Binder substitutions at the surface of a Clostridium DUF1659 protein

A leucine at the end of a helix marks this site on the target, a DUF1659 domain-containing protein from Clostridium, and both chains of the starting antibody Fv close around it. Every structure and binding effect described here is computed rather than measured.

Target sequence: MAANATKFQTTMQLVYTTGKGGNGKDISKTIKFSKVDLSASDDNIYVVGNALASLMSVTVTAIEKVDYSKVLNQ

Starting design: VH: EVQLVESGGGLVQPGGSLRLSCAASGFTDDINNIHWVRQAPGKGLEWVASILIDFGLTSYADSVKGRFTISADTSKNTAYLQMNSLRAEDTAVYYCARLTFYSDRDTGLSLVGFAYWGQGTLVTVSS VL: DIQMTQSPSSLSASVGDRVTITCRASQSIYSALAWYQQKPGKAPKLLIYSASTLQSGVPSRFSGSRSGTDFTLTISSLQPEDFATYYCQQLFFLPFTFGQGTKVEIK

Computed backbone of the complex, before any changes:
Amino acid sequence: MAANATKFQTTMQLVYTTGKGGNGKDISKTIKFSKVDLSASDDNIYVVGNALASLMSVTVTAIEKVDYSKVLNQ
Amino acid sequence: EVQLVESGGGLVQPGGSLRLSCAASGFTDDINNIHWVRQAPGKGLEWVASILIDFGLTSYADSVKGRFTISADTSKNTAYLQMNSLRAEDTAVYYCARLTFYSDRDTGLSLVGFAYWGQGTLVTVSS
Amino acid sequence: DIQMTQSPSSLSASVGDRVTITCRASQSIYSALAWYQQKPGKAPKLLIYSASTLQSGVPSRFSGSRSGTDFTLTISSLQPEDFATYYCQQLFFLPFTFGQGTKVEIK
Repeated sequence: MAANATKFQTTMQLVYTTGKGGNGKDISKTIKFSKVDLSASDDNIYVVGNALASLMSVTVTAIEKVDYSKVLNQ
Repeated sequence: EVQLVESGGGLVQPGGSLRLSCAASGFTDDINNIHWVRQAPGKGLEWVASILIDFGLTSYADSVKGRFTISADTSKNTAYLQMNSLRAEDTAVYYCARLTFYSDRDTGLSLVGFAYWGQGTLVTVSS
Repeated sequence: DIQMTQSPSSLSASVGDRVTITCRASQSIYSALAWYQQKPGKAPKLLIYSASTLQSGVPSRFSGSRSGTDFTLTISSLQPEDFATYYCQQLFFLPFTFGQGTKVEIK
């Protein structure tokens, strides 16, 4: 028997900055977009993220793909 | 039912102003956005302005920056294009359109493009 | 700005012909390319998105392809209702620029 991770959800996240905090470091914010196809290519995610970032007129520091998996005994 | 309906086109003299409206209905699970795209008579399509309604973030083509203002009323699900200092070259059919991120074909986030357009409203700028 | 160079500007073809329209992007846009059909007096209609994905309700005689920064719309067997002007549009980065258009005349 072996445990296996099975992906059940993917989200895309845009990480951007909006200014400086009290410590002089950038304030980072994240916008999450759910319902990304589990089989979505990295290019497709980049294209969507880049188009959205262009519309936001903010400094986007990362486009992130987050996979959620269940770890089950198989 | 998904709809975009423009209104407010008409004849105006150079230097005048006009406000266009785009009423949106029936959109769910999409990123709330409206774009204006124009087409001069016998010419091609030109993107003019965009608003991400939930964020209040706006963008403009260089050809209209400083003269046009895009805004929205979230309670009415309506976007507006305030056009000031109008010029003859602003004469066009103005379409509102929605950039679509969830399609009937895909089960997830995808860059579908402008899947929804209004019927267009004609703006004529002449003496 | 990302320029989209569309060719030809117009063409004439007979019903049943294979028609090919091309767009070239001035820089990489990955697959962020849509194709639209516009009939006189009507709003544009989305045909193809992500360079090659057929929009729902669009006949299968329409197809799109990509090779690097070169994009192609193909109508495999031209029909009378395909008389229209066709536009490509890049959706990678603002401004979301269109090609100049290709007028397809049936004859």

Numbering is sequential along each chain, not by an antibody scheme. Binder residues carry VH or VL, and all others, including that leucine, Leu55, belong to the target. Each candidate is made from and compared with the template, the best design so far.

It seems from the prediction that VH p.Ile31Val, VL p.Leu91Trp and VL p.Leu94Phe are together inconsequential for binding. The pose shifts, and VH Val31 trades target Leu52 for target Ile31. VL Trp91 only grazes Ala51, as the leucine does, while VL Phe94 preserves the contacts with Ser54 and Leu55. The starting design remains the template.

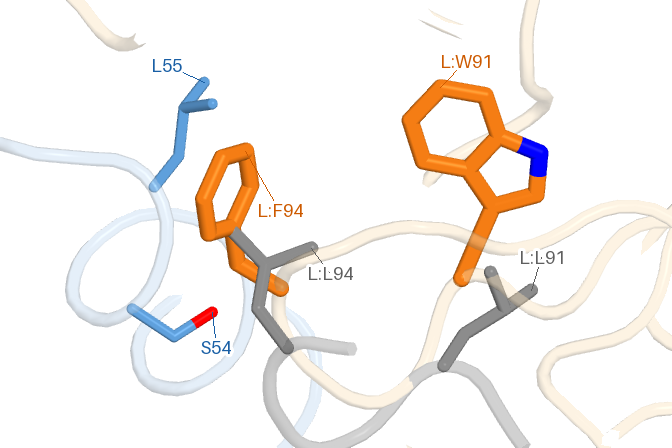
VL p.Leu94Phe and VL p.Leu91Trp with Ser54 and Leu55, showing old side chains in gray, new ones in orange and target residues in blue. Only one of the repeated predictions is pictured each time, with dashes for its possible hydrogen bonds; the text follows the consensus of the predictions, so the two can differ.

VH p.Asp30Glu, VH p.Leu57Phe and VH p.Ser103Asn are modelled as a probable improvement. VH Phe57 extends a contact with Met56 alone to Tyr16, Ile31, Ser57 and Val58, a largely nonpolar patch suited to a broad ring. Where their predecessors have no steady contact, VH Glu30 meets Phe33 and the VH Asn103 amide hydrogen-bonds to the backbone of Lys35 and Asp37. The credit cannot be divided, and all three enter the template.

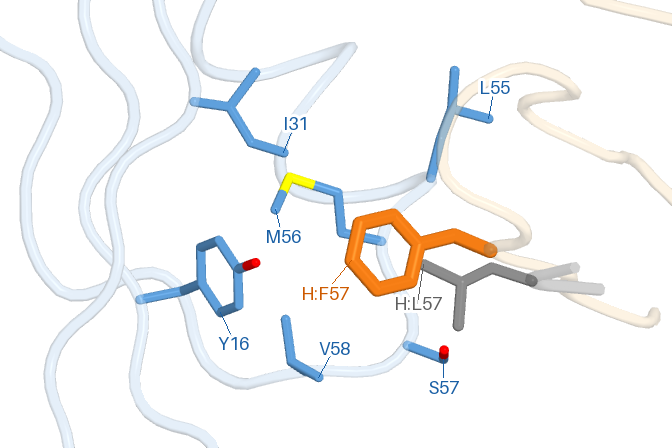
VH p.Leu57Phe with target Tyr16, Ile31 and Leu55 through Val58.

As a result of VL p.Phe93Ser, predicted affinity holds. The ring rests on Ser54, whereas the serine only brushes Asn50 and Ser54, suggesting that aromatic bulk adds little against this polar part of the helix. The template is unchanged.

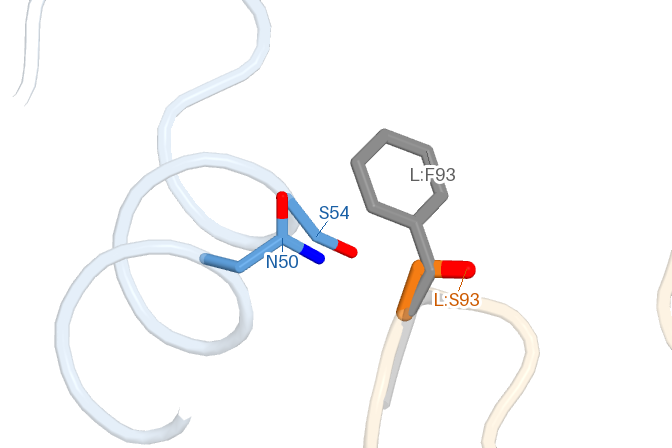
VL p.Phe93Ser with target Asn50 and Ser54.

Checked in silico, VH p.Asn103Phe, VH p.Gly108Asn and VH p.Leu111Asp look like a downgrade. VH Phe103 lies against Val36 and Val48 but cannot form the amide's hydrogen bonds. VH Asn108 gains Asp37, while VH Asp111 gives up Val47 and brings a charge near nonpolar Val48. Either loss could explain the result, and the set is dropped.

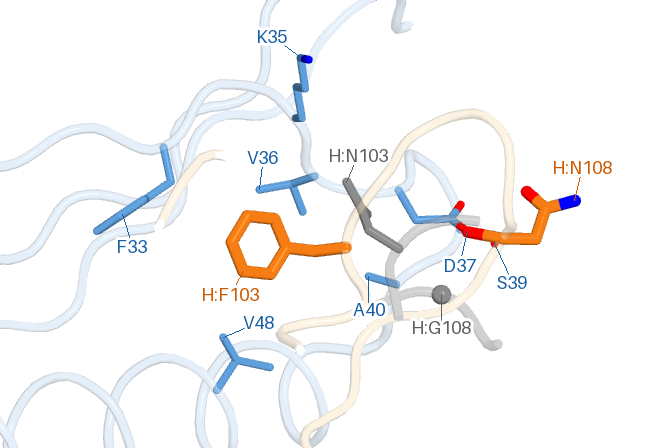
VH p.Asn103Phe and VH p.Gly108Asn with target Lys35, Val36, Asp37 and Val48.

VH p.Asp104Asn, VH p.Ser110Lys and VL p.Phe93Glu are expected to raise affinity for the target. The longer VH Lys110 reaches Asn44, and VL Glu93 touches Ser54 more lightly than the ring does. VH Asn104 stays at the fringe of Asp37, where removing a negative charge may ease repulsion. All three join the template, with their separate effects unresolved.

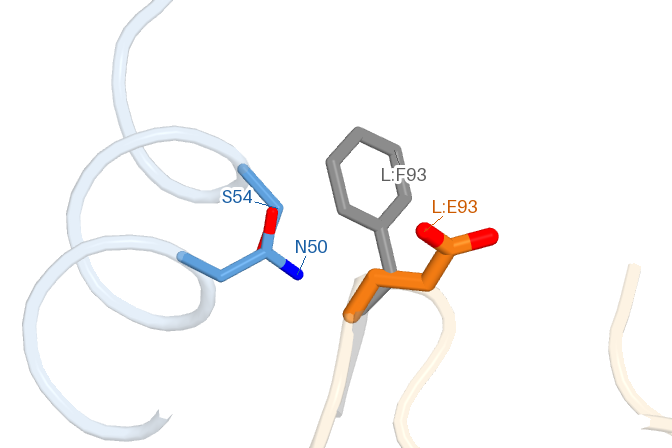
VL p.Phe93Glu with target Asn50 and Ser54.

It seems that VH p.Asn103Thr, VH p.Leu109Phe and VL p.Phe92Glu, placed in the template, are strongly unfavorable to predicted binding. VH Thr103 loses the hydrogen bonds to Lys35 and Asp37, and VL Glu92 loses the packing against Tyr46 and Asn50. VH Phe109 adds Met12 and Ala40 but gives up a backbone hydrogen bond to Asn44. The wider nonpolar contact does not rescue this candidate.

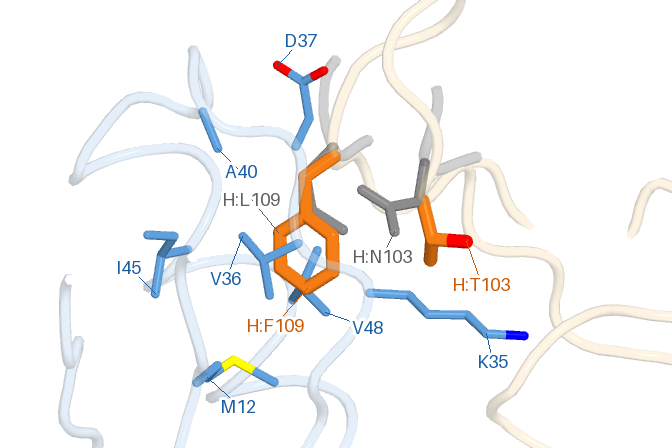
VH p.Leu109Phe and VH p.Asn103Thr with target Met12, Lys35, Val36, Asp37 and Ile45.

With VH p.Phe57Leu, VH p.Asn103Ser and VH p.Leu109Ile, computed affinity decreases sharply. VH Leu57 retreats to Met56 alone, VH Ser103 bonds to Lys35 but not Asp37, and VH Ile109 loses the backbone bond to Asn44. Two substitutions restore starting residues, so the result is consistent with a role for the ring and the amide, though it isolates neither. The template stands.

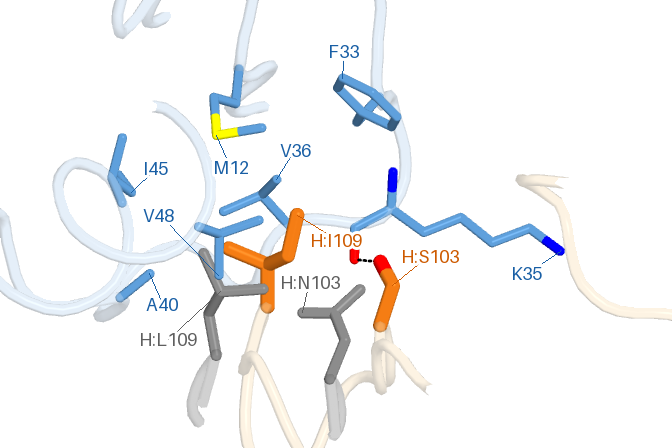
VH p.Leu109Ile and VH p.Asn103Ser with target Met12, Lys35, Val36, Ile45 and Val48.

VH p.Leu52Arg is modelled as a probable impairment. The leucine sits against target Leu55, whereas the arginine only skims target Phe33 and Leu52. VH Ile31 also loses Phe33, and VH His35 loses Leu55. A charged group appears to fit poorly in this hydrophobic area, and the leucine stays.

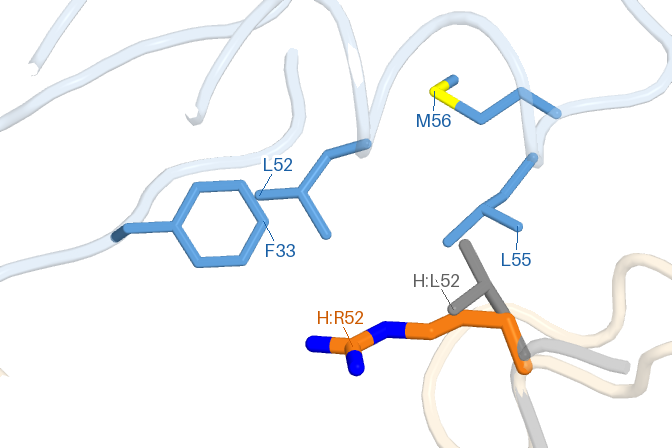
VH p.Leu52Arg with target Phe33, Leu52, Leu55 and Met56.

Checked in silico, VH p.Phe55Leu looks like a wash. Both side chains lie against target Ile31, so an aliphatic group apparently serves as well as a ring. The substitution is not carried forward.

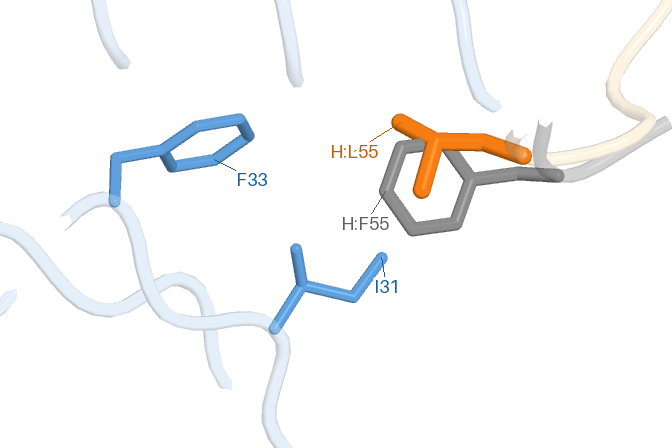
VH p.Phe55Leu with target Ile31 and Phe33.

VH p.Leu52Phe, VH p.Ser59Arg and VL p.Phe92Gly are expected to leave affinity intact. VH Phe52 adds target Leu52 and Met56, and VH Arg59 hydrogen-bonds to the backbone of Ser54 and Met56 instead of Leu55. VL Gly92 keeps its backbone bond to Asn50 but has no side chain to cover Tyr46. Gains and losses may cancel, and the template is retained.

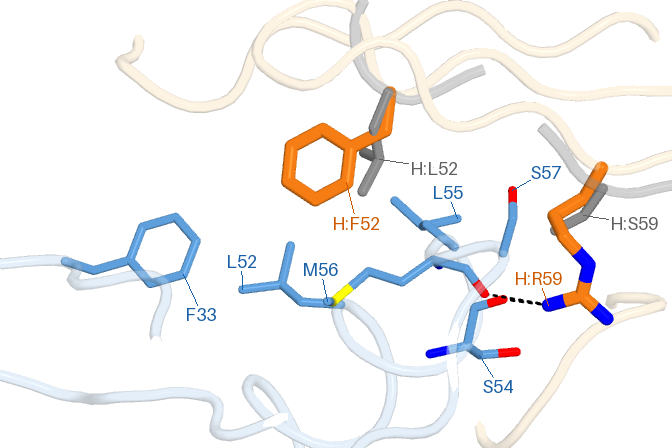
VH p.Leu52Phe and VH p.Ser59Arg with target Leu52, Ser54, Leu55 and Met56.

It seems that VL p.Leu94Ala, placed in the template, is favorable to predicted binding. The alanine gives up Leu55 but keeps both its packing and its backbone hydrogen bond with Ser54. VL Phe92 gains a backbone-to-backbone bond with Ala51, which VL Phe96 now also touches. The smaller side chain may let this loop settle more closely against the helix. The alanine enters the template.

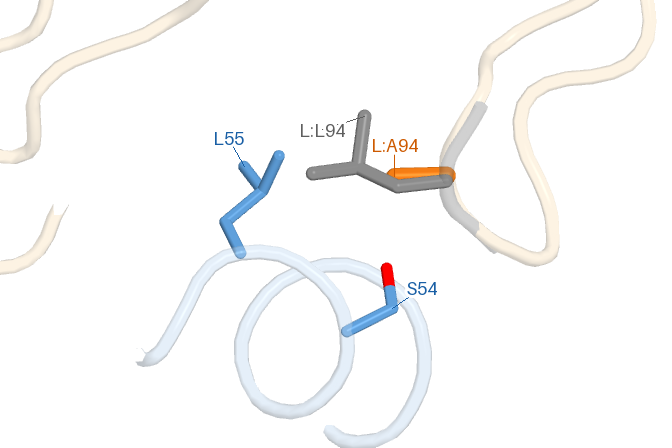
VL p.Leu94Ala with target Ser54 and Leu55.

VH p.Phe57Thr, VH p.Asn104Gly and VH p.Leu109Ile are computed to be a probable impairment. VH Thr57 gains a hydrogen bond to the Leu55 backbone but loses Tyr16, Ser57 and Val58. VH Ile109 loses Ala40, Ile45 and the Asn44 bond, while VH Gly104 loses only a marginal contact with Asp37. Reduced nonpolar burial is a plausible cause, and none is kept.

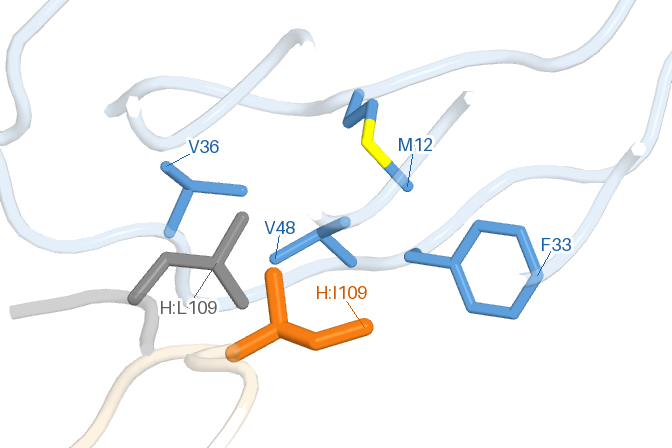
VH p.Leu109Ile with target Met12, Phe33, Val36 and Val48, the old binder laid onto the new pose.

As a result of VH p.Asn104Thr, modelled affinity holds. Both neutral, polar side chains make only glancing contact with Asp37, which suggests that their shape matters little. The template keeps the asparagine.

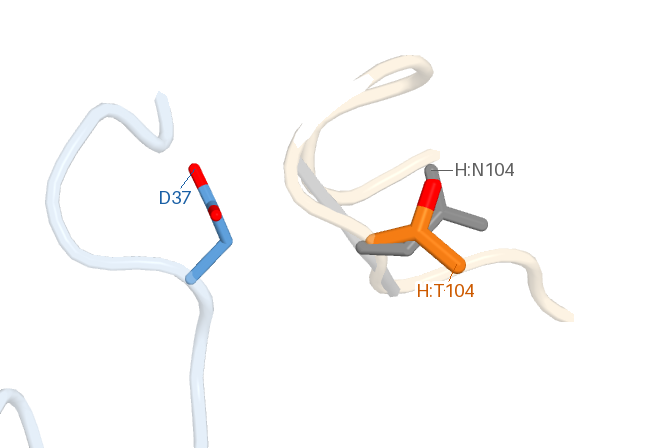
VH p.Asn104Thr with target Asp37.

Checked in silico, VH p.Lys110Arg looks neutral. In this template the lysine only skirts Asn44 and Val48, and arginine does the same with the same charge. The lysine stays.

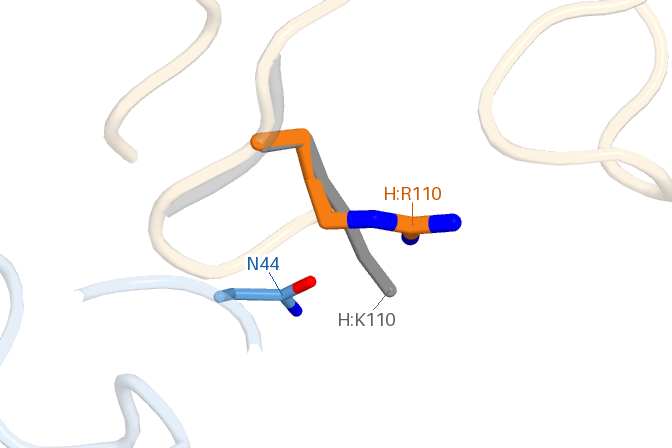
VH p.Lys110Arg with target Asn44.

VH p.Asn103Arg, VH p.Leu111Gly and VL p.Phe92Leu are expected to lower affinity. VH Arg103 turns to Phe33 and the Ser34 backbone, losing the Lys35 bond and holding Asp37 only through its own backbone. VH Gly111 loses Val47, although VL Leu92 covers both Tyr46 and Val47. The VH losses may outweigh the new contacts, and the candidate is set aside.

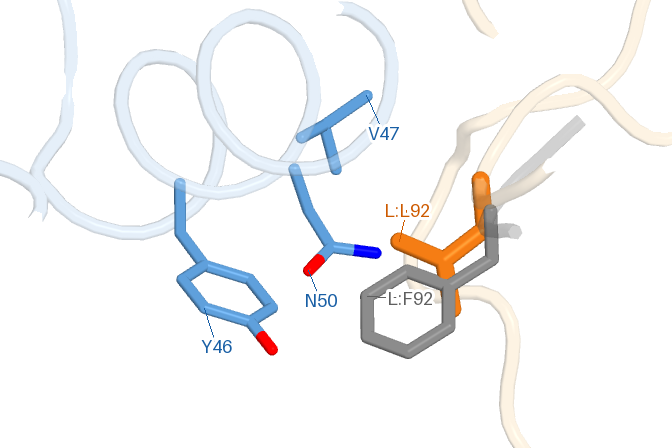
VL p.Phe92Leu with target Tyr46, Val47 and Asn50.

It seems that VH p.His35Trp, VH p.Ser59His and VL p.Phe92Asn are highly unfavorable to computed binding. VL Asn92 adds a hydrogen bond to Asn50 but loses Tyr46 and the Ala51 bond, and VL Tyr30 loses Asp43 and Val47. Both larger VH residues still touch Leu55, so the contacts do not reveal their share of the decline. The template is unchanged.

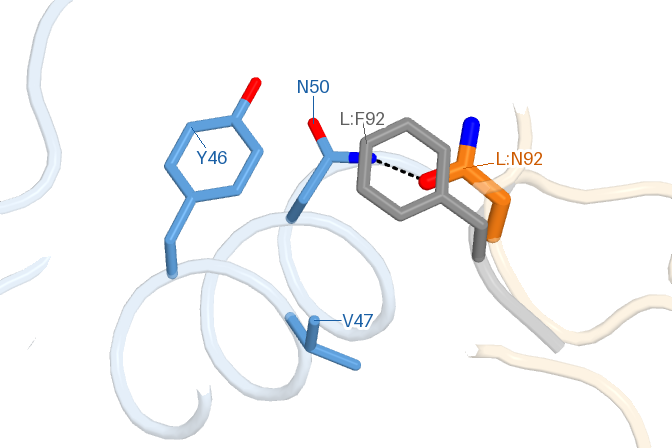
VL p.Phe92Asn with target Tyr46, Val47 and Asn50.

VH p.Leu52Trp is modelled as a probable wash. The indole leaves target Leu55 and spreads over target Leu14, Ile31, Phe33, Leu52 and Met56. The contacts do not explain why this broader coverage brings no gain, and the leucine is retained.

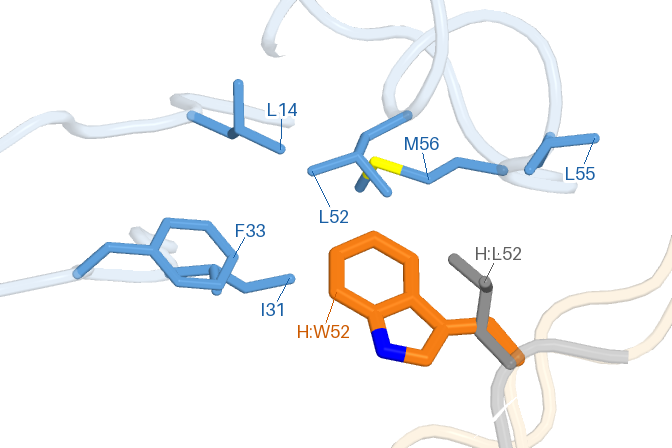
VH p.Leu52Trp with target Leu14, Ile31, Phe33, Leu52, Leu55 and Met56.

The best design overall carries VH p.Asp30Glu, p.Leu57Phe, p.Ser103Asn, p.Asp104Asn and p.Ser110Lys, together with VL p.Phe93Glu and p.Leu94Ala. It is predicted to bind far better than the starting design, and its interface is modelled with confidence.

Final design: VH: EVQLVESGGGLVQPGGSLRLSCAASGFTDEINNIHWVRQAPGKGLEWVASILIDFGFTSYADSVKGRFTISADTSKNTAYLQMNSLRAEDTAVYYCARLTFYNNRDTGLKLVGFAYWGQGTLVTVSS VL: DIQMTQSPSSLSASVGDRVTITCRASQSIYSALAWYQQKPGKAPKLLIYSASTLQSGVPSRFSGSRSGTDFTLTISSLQPEDFATYYCQQLFEAPFTFGQGTKVEIK

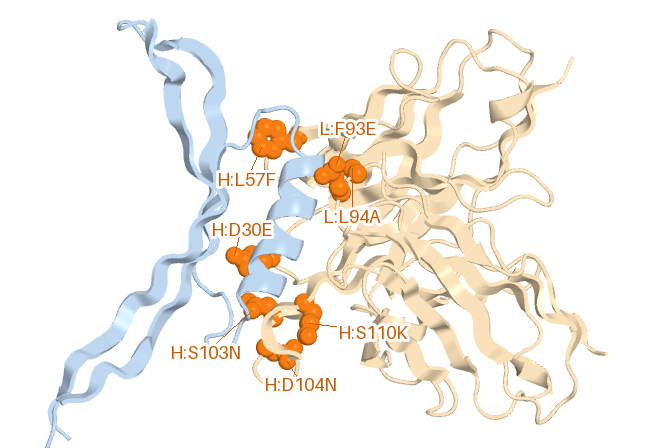
The whole final complex, with the target in pale blue, the binder in pale orange and side chains that differ from the start as orange spheres.

Against this target, the predictions favor nonpolar coverage combined with backbone hydrogen bonds. They prefer an aromatic ring at VH 57 over Tyr16 and Met56 through Val58, asparagine at VH 103 for the Lys35 and Asp37 backbone, leucine at VH 109 among Val36, Ile45 and Val48, and leucine at VH 111 against Val47. Phenylalanine at VL 92 suits Tyr46, although glycine is tolerated in one combination. All of these preferences are inferred from grouped substitutions.

Single substitutions support a small side chain, alanine, at VL 94 and a hydrophobic one at VH 52, where extra size adds no predicted benefit. VH 55, VH 104 and VH 110 accept conservative replacements, and VL 93 needs no ring. The predictions argue against arginine at VH 52 and, less directly, against shrinking VH 57, replacing VH Asn103, VH Leu109 or VH Leu111, or placing a polar side chain at VL 92.